How does a protein grip a surface where oily and charged side chains lie side by side? That is the problem posed by this site on Msed_0897, a UPF0248 protein from Metallosphaera sedula. The site consists mostly of strands and a loop, and covering it means displacing water from both kinds of group.

The target sequence: MTIKDELNRILWTRRDLENYSVLIVDRFKGLVEIPFPRIERVDNTYIYLDDDTVIPIHRVMEIRMKGQVIWSRTANRR

The starting binder, a nanobody (VHH): EVQLLESGGGEVQPGGSLRLSCAASGFTISSYAMSWYRQAPGKQREWVSIILIEGRTFYAESVKGRFTISRDNAKNTLYLQMSSLRAEDTAVYYCARARGTKLTIVGEEDVAYWGQGTLVTVKP

This is the structural model for those sequences.
Amino acid sequence: MTIKDELNRILWTRRDLENYSVLIVDRFKGLVEIPFPRIERVDNTYIYLDDDTVIPIHRVMEIRMKGQVIWSRTANRR
Amino acid sequence: EVQLLESGGGEVQPGGSLRLSCAASGFTISSYAMSWYRQAPGKQREWVSIILIEGRTFYAESVKGRFTISRDNAKNTLYLQMSSLRAEDTAVYYCARARGTKLTIVGEEDVAYWGQGTLVTVKP
């Protein structure tokens, strides 16, 4: 399951979006958690937020629900 | 009182290796997400790596495959093993502790404590 497919599944099918978040990587800030209610839409390349911020979809490392990891991009894990 | 003391910096040739250490006191290192940042002269401080409370690690793209973050809970010490060093890795490296104890993401604005830094110089 691709990250885009998982994000869209959540956006289209869940009513409790306030319980979901994405963990992204930022070059300067490091890991940043963004609540799903901030996400307006997702396309093949970007996530679009409610403040006109655009995030490359490849920067998403995890999707969380109530703090639990429900999707993870495999990185340098140990 | 929380303190973070970095060491292990120095001069190294391109392709060389260094291991940075960050001795923590005033808290248990395994109870917080711990990270490394770096700042080259005249540039914005940038994130390098993080180890989360449960042990998962993440790396900036520029260092992935070359740097390894780890911790030794018995010594209450965070490490950054650096290899295949390049000139662009020259910077002051800072150890950082997250603000919260939950599994939260640490951005720079969520850093509660910084070390004083240790200088790494990769010679041309």

Residues are numbered sequentially along each chain, without an antibody scheme. All structures and outcomes here are computed, and none comes from an assay. Each variant makes one or more swaps in the best binder so far, called the reference, and is compared with it.

The starting nanobody has no reliable placement on the target, so its contacts are unknown. What do T101P, I105V and G107A do in its third binding loop, CDR3?

Prediction: The modelled interaction is about the same, and the reference stays. Proline and the loss of a glycine can stiffen a loop, but no definite binding mode appears.

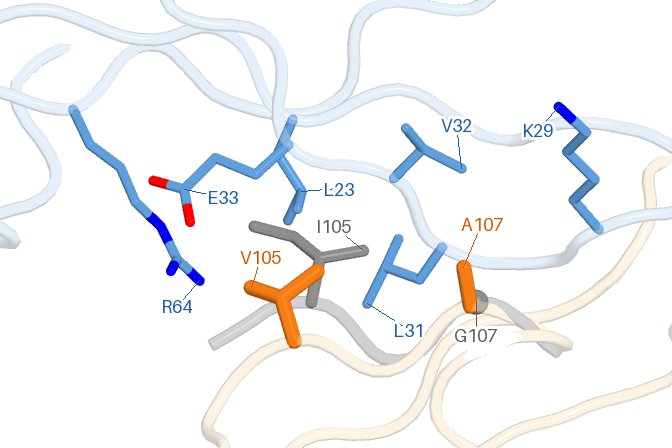
I105V and G107A, with old side chains in gray, new ones in orange and target residues, including Leu31, Val32 and Glu33, in blue. Only one of the repeated predictions is pictured each time, with dashes for its possible hydrogen bonds; the discussion ignores those that don't recur across predictions.

What about G55Q, F58I and Y59T in CDR2, where the old residues also have no known partners?

Prediction: The predicted effect is neutral. The placement remains uncertain, and the swaps are dropped.

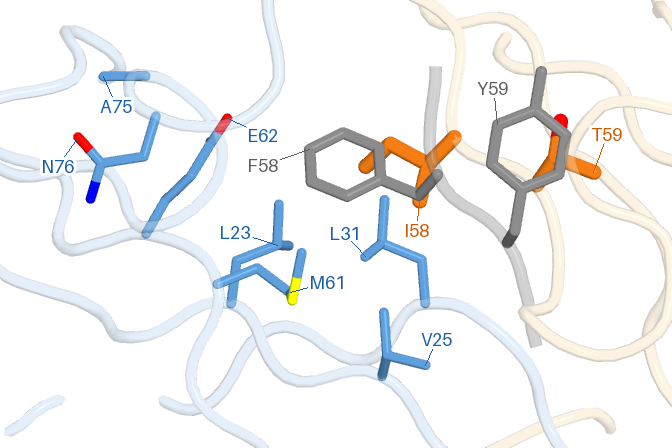
F58I and Y59T, shown with target Leu31, Met61 and Glu62.

Gly107 has neither a side chain nor assignable contacts. What follows from G107F?

Prediction: This variant is expected to be a weaker binder. With neither design reliably placed, contacts cannot say why.

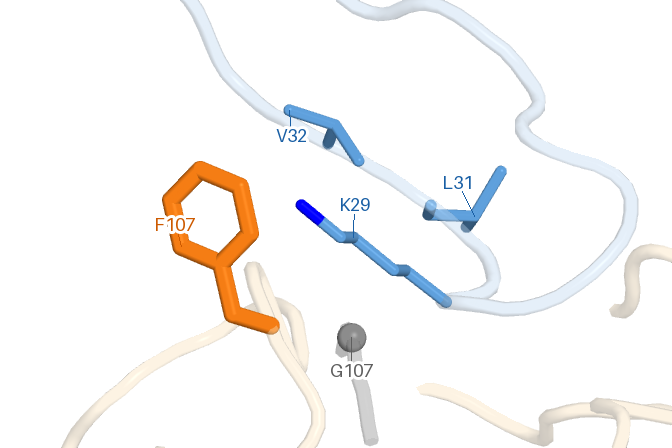
G107F, with target Lys29, Leu31 and Val32.

How does V106G fare, removing the side chain of a valine with no established partner?

Prediction: Computed binding hardly changes. Both designs lack a settled position, so this says little about valine in a formed interface.

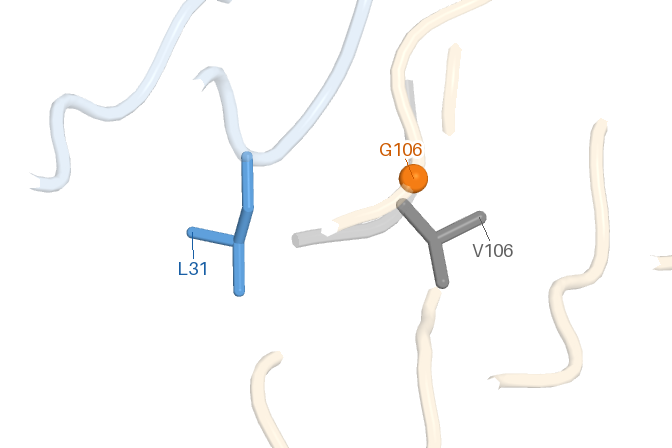
V106G, with target Leu31.

What if the still unplaced Gly107 takes a polar side chain, through G107Q?

Prediction: The predicted effect is negligible. No dependable binding mode emerges, and the starting design remains the reference.

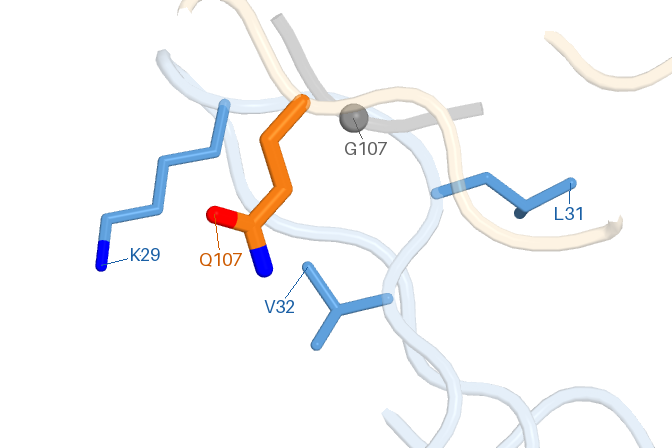
G107Q, with target Lys29, Leu31 and Val32.

What happens when I53T in CDR2 joins L103F and V111L in CDR3, all replacing residues whose contacts are unknown?

Prediction: The modelled interaction gets stronger, and this variant becomes the reference. The nanobody now has a defined position, with Phe103 against target Leu23, Leu31, Glu33 and Arg64. Its Thr53 and Leu111 make no lasting contact. The ring plausibly suits the target's leucines, but the swaps arrive together and none can take the credit alone.

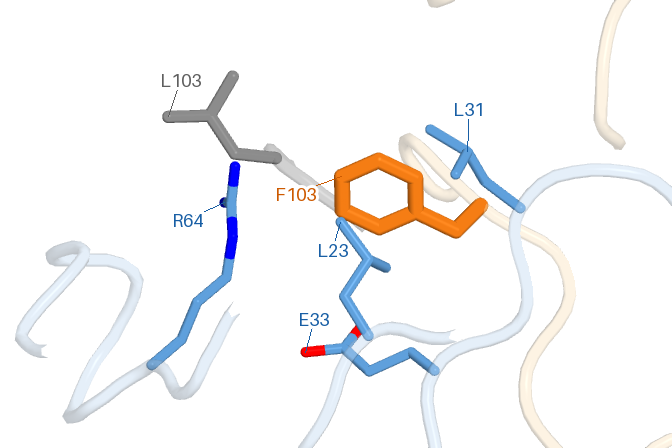
L103F among target Leu23, Leu31, Glu33 and Arg64, with the old binder superimposed on the new pose.

The binder's Val106 now rests on target Val32 and Ile34, while its backbone hydrogen-bonds to target Arg38 and the backbone of Glu33. What does V106S do?

Prediction: The predicted effect is negative, and the defined placement is lost. Serine is smaller and polar, so it probably cannot replace valine on this hydrophobic patch.

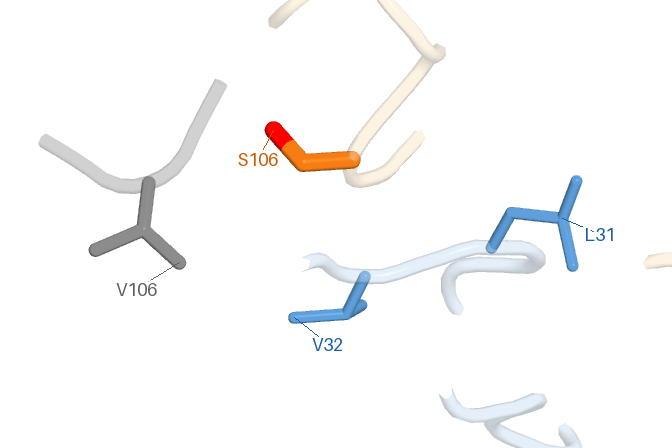
V106S with target Leu31 and Val32, the old binder overlaid on the new pose.

Ala33 in the binder's CDR1 has no consistent contact with the target. What comes of A33H?

Prediction: The variant is expected to be a stronger binder, and it becomes the reference. His33 makes no consistent contact either, although the binder's Ile105 gains packing against target Glu33. The effect may be indirect, as the histidine's contacts do not explain it.

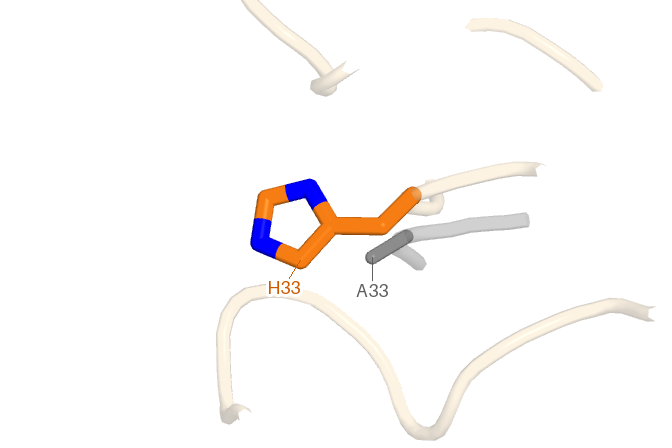
A33H, with no target residue near enough to be drawn.

Glu108 in CDR3 only grazes target Lys29. How does E108Y compare?

Prediction: Modelled binding stays level, and the reference stands. Tyr108 finds no steady partner, while binder Ile105 and Val106 lose their packing on target Glu33 and Leu49, respectively. The glutamate's charge apparently contributes little.

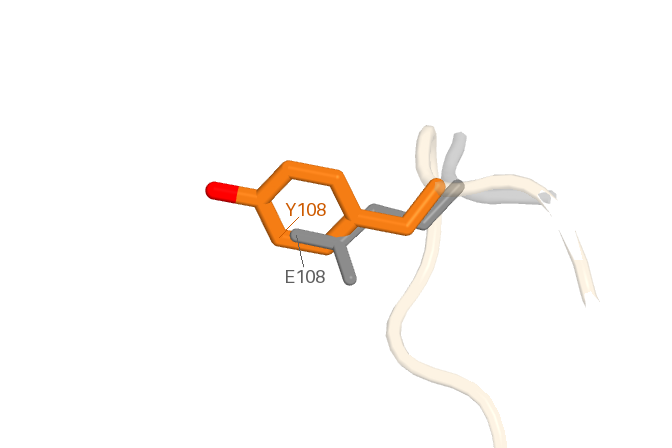
E108Y, with no target residue within drawing range.

The binder's Arg56 forms a salt bridge with target Glu62 but lies near the like-charged Arg64. Its Phe103 covers target Leu23, Leu31 and Arg64, and its Ile105 meets target Glu33 and Pro35. What do R56Y, F103V and I105N do together?

Prediction: The modelled interaction gets much weaker, with no reliable placement left. Removing a salt bridge along with hydrophobic surface is a likely cause, though each swap's share is unknown.

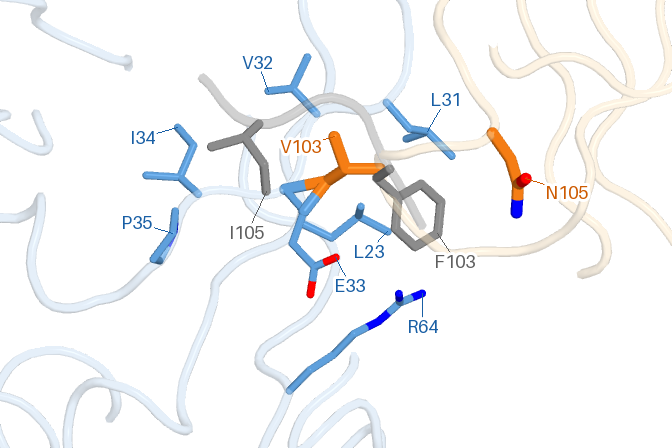
F103V and I105N, with target Leu23, Leu31, Glu33, Pro35 and Arg64.

In this reference, Val106 nestles against target Val32, Ile34 and Leu49, with backbone hydrogen bonds to Glu33 and Arg38. What is the effect of V106Q?

Prediction: The predicted effect is strongly negative. Gln106 merely brushes target Lys29, and the backbone of binder Thr104 changes partner from target Glu33 to Leu31. The salt bridge from binder Glu46 to target Arg27 also goes, as does the packing of binder Trp47 on target Lys29. Valine seems to hold the loop in register in a way that a polar amide cannot.

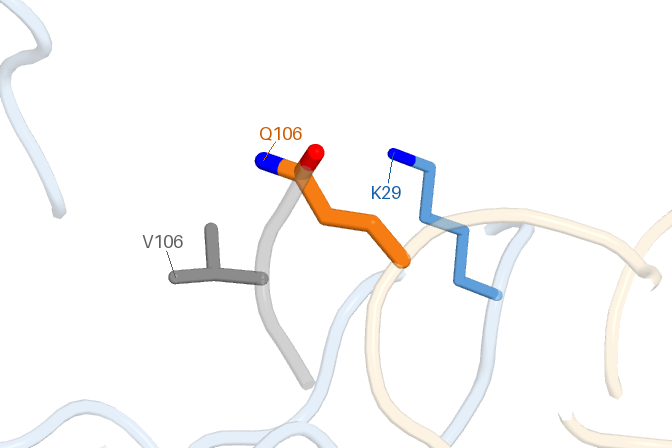
V106Q and target Lys29, with the old binder superimposed on the new pose.

The binder's Thr57 skims target Arg78, its Ile105 lies on target Glu33 and Pro35, and its Val106 fills the hydrophobic patch. How does a variant with T57E, I105N and V106D fare?

Prediction: It is expected to be a far weaker binder. Glu57 gains packing and hydrogen bonds along target Asn76 to Arg78, and Asn105 pairs with the backbone of target Glu33. Asp106, however, leaves the patch, its backbone bonding to target Lys29, and the same Glu46 and Trp47 contacts of the binder vanish again. The added contacts probably cannot repay these losses.

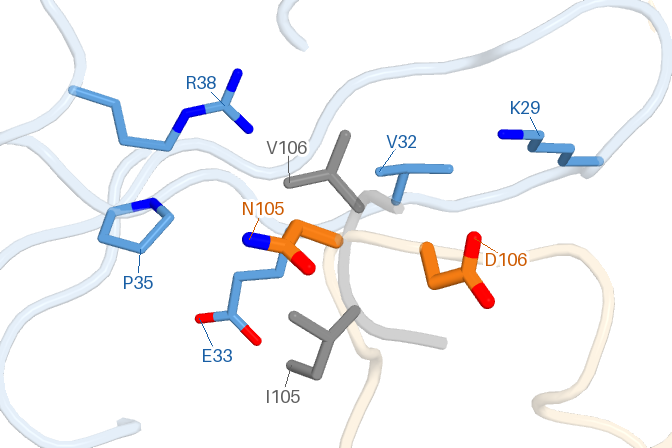
V106D and I105N with target Lys29, Val32, Glu33 and Pro35, the old binder overlaid on the new pose.

Phe58 in CDR2 sits on target Leu31 and Met61. What does adding a hydroxyl, through F58Y, change?

Prediction: The modelled interaction gets slightly stronger, making this the reference. Tyr58 keeps the ring's contacts and also touches and hydrogen-bonds to target Glu62, while binder Glu54 gains a salt bridge with target Arg64. Tyrosine appears to suit this border between oily and charged surface. Losses elsewhere, including the bond from binder Val106 to target Arg38, may limit the gain.

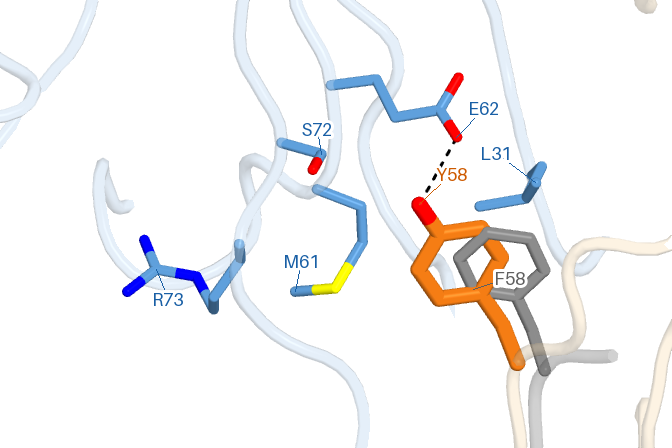
F58Y, with target Leu31, Met61 and Glu62.

The binder's Tyr58 now spans target Leu31, Met61 and Glu62, its Ile105 touches target Pro35, and its Val106 holds target Val32, Ile34 and Leu49. What results from Y58V, I105Y and V106K?

Prediction: The predicted effect is negative and large, and the nanobody shifts. Tyr105 takes over the hydrophobic patch, leaving Lys106 in faint contact with target Lys29 and Asp51. Val58 still meets target Leu31 and Met61 but loses Glu62. Filling the patch from a neighbouring position is apparently not enough to offset the other changes.

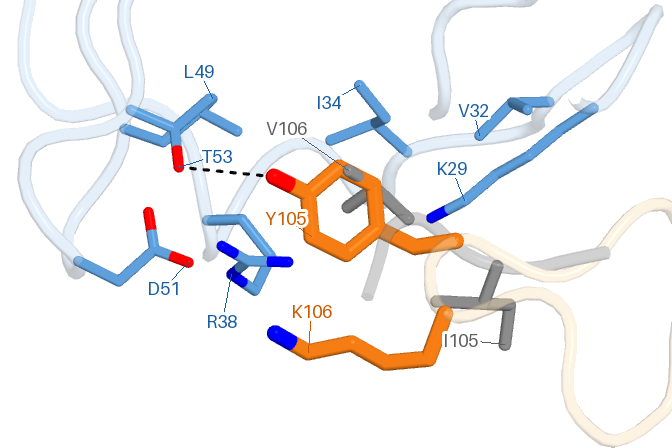
I105Y and V106K, with target Lys29, Val32, Ile34, Leu49 and Asp51.

The binder's Phe103 lies across target Leu23, Leu31 and Arg64. What happens when F103L restores the original residue?

Prediction: The modelled interaction is essentially unchanged, and the reference keeps phenylalanine. Leu103 reaches both target leucines, though not Arg64, and binder Leu52 gains contact with target Leu31. An aromatic ring therefore seems dispensable here, a reason for caution in attributing the earlier gain to L103F alone.

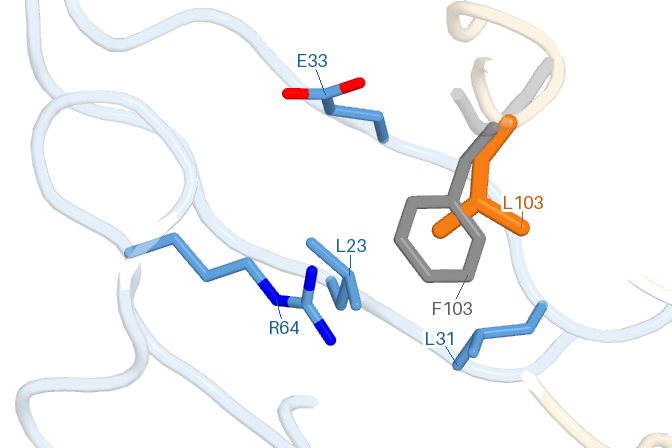
F103L, with target Leu23, Leu31, Glu33 and Arg64.

Glu54 in CDR2 forms a salt bridge with target Arg64, yet sits near the negative charge of target Glu62. Which way does E54S tip the balance?

Prediction: The modelled interaction gets weaker. Ser54 has no stable partner. Binder residues 57 to 59 gain contacts around target Ala75 and Asn76, but binder Trp47 and Val106 lose some of theirs. The salt bridge is probably worth more than the nearby repulsion costs.

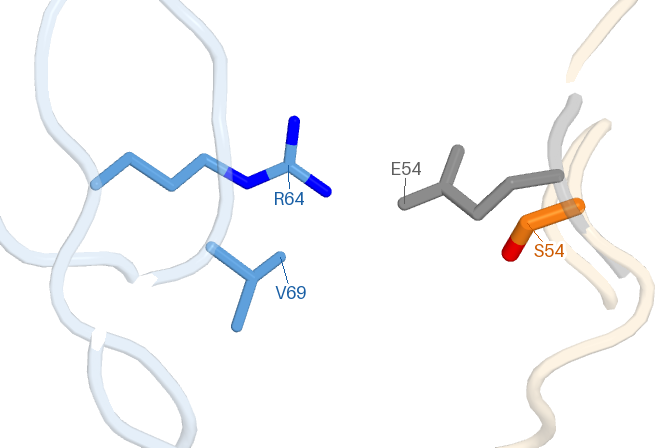
E54S, with target Arg64 and Val69.

The binder's Tyr58 rests on target Leu31 and Met61 and hydrogen-bonds to Glu62. How does Y58M, a swap to a flexible nonpolar chain, compare?

Prediction: A weaker binder is expected. Met58 retains only target Leu31, and the bridge from binder Glu54 to target Arg64 disappears. Hydrophobicity alone seems a poor substitute for the ring's breadth and its hydroxyl.

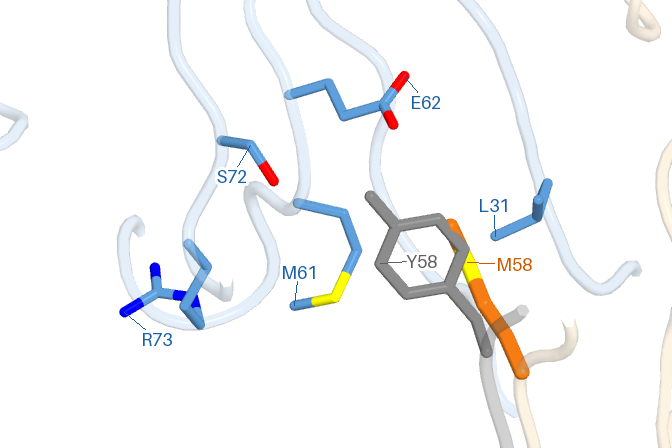
Y58M, with target Leu31, Met61 and Glu62.

In the reference, Tyr58 bonds to target Glu62, Phe103 covers target Leu23, Leu31 and Arg64, and Val106 occupies the hydrophobic patch. What do Y58F, F103L and V106S do in combination?

Prediction: The predicted effect is sharply negative, and the binder moves. Phe58 still packs around target Leu31 and Met61, but Leu103 and Ser106 keep only glancing contacts, and framework residues Tyr37 and Trp47 lose their packing on target Lys29. The single swaps point to serine as the likeliest main cause, although they were not all tested in this reference.

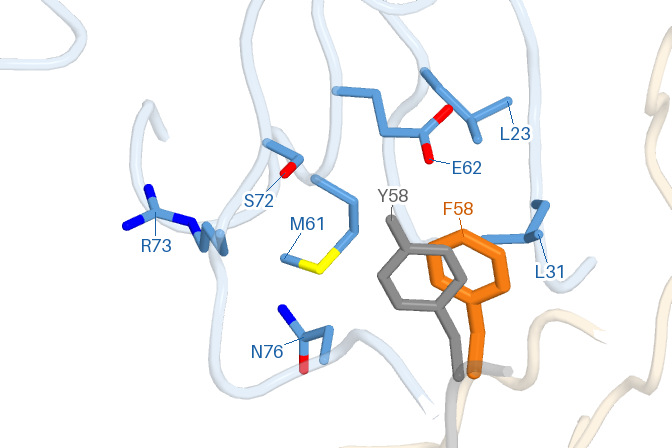
Y58F, with target Leu23, Leu31, Met61 and Glu62.

The binder's Ile50 presses on target Leu31, its Leu52 lightly contacts target Leu31, Glu62 and Arg64, and its Thr104 pairs backbones with target Glu33. What is the result of I50E, L52M and T104I?

Prediction: The modelled interaction gets far weaker, and the nanobody can no longer be placed with confidence. Putting a charge against target Leu31 may be costly, but no variant separates these swaps.

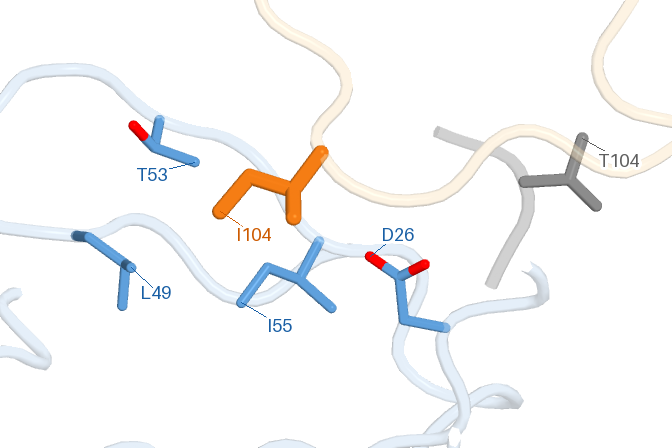
T104I with target Asp26, Leu49, Thr53 and Ile55, the old binder superimposed on the new pose.

The best design overall carries A33H, I53T, F58Y, L103F and V111L. It is expected to be a far stronger binder than the starting nanobody, although confidence in its modelled interface is only moderate.

Its sequence: EVQLLESGGGEVQPGGSLRLSCAASGFTISSYHMSWYRQAPGKQREWVSIILTEGRTYYAESVKGRFTISRDNAKNTLYLQMSSLRAEDTAVYYCARARGTKFTIVGEEDLAYWGQGTLVTVKP

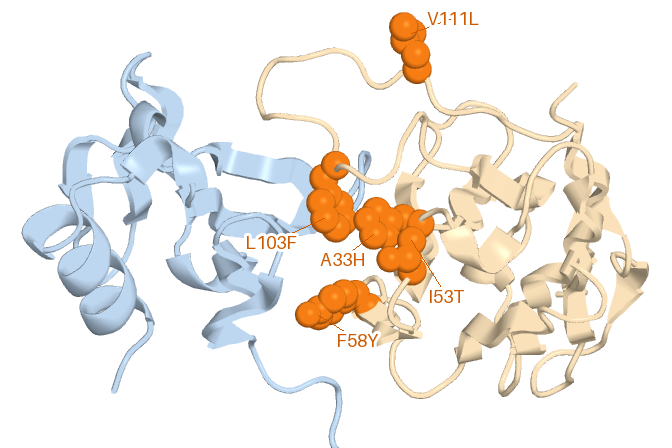
The whole final complex, with the target in pale blue, the binder in pale orange and side chains that differ from the start as orange spheres.

For this target, the predictions favor a CDR3 that lies along a target strand, with binder Thr104 and Val106 pairing their backbones with that of target Glu33. Position 106 calls for a compact hydrophobic side chain against target Val32, Ile34 and Leu49. Beside it, binder Ile105 rests on target Pro35, and position 103 accepts phenylalanine or leucine over target Leu23 and Leu31.

In CDR2, they favor nonpolar packing bordered by matched charges. Binder Ile50 and Tyr58 meet target Leu31, and the tyrosine, which also bonds to target Glu62, is slightly preferred to phenylalanine. An acidic residue at binder position 54 pairs with target Arg64, and a basic one at 56 with target Glu62. Framework residues Tyr37, Gln44, Glu46 and Trp47 clasp the target loop from Arg27 to Gly30, though no swap tests them. Binder His33 is also favored, despite having no steady contact.

The predictions argue most clearly against polar or charged residues at binder position 106 once the interface has formed. They also disfavor trading Glu54 for serine or Tyr58 for methionine, and changing several contact residues at once, even when new contacts appear elsewhere.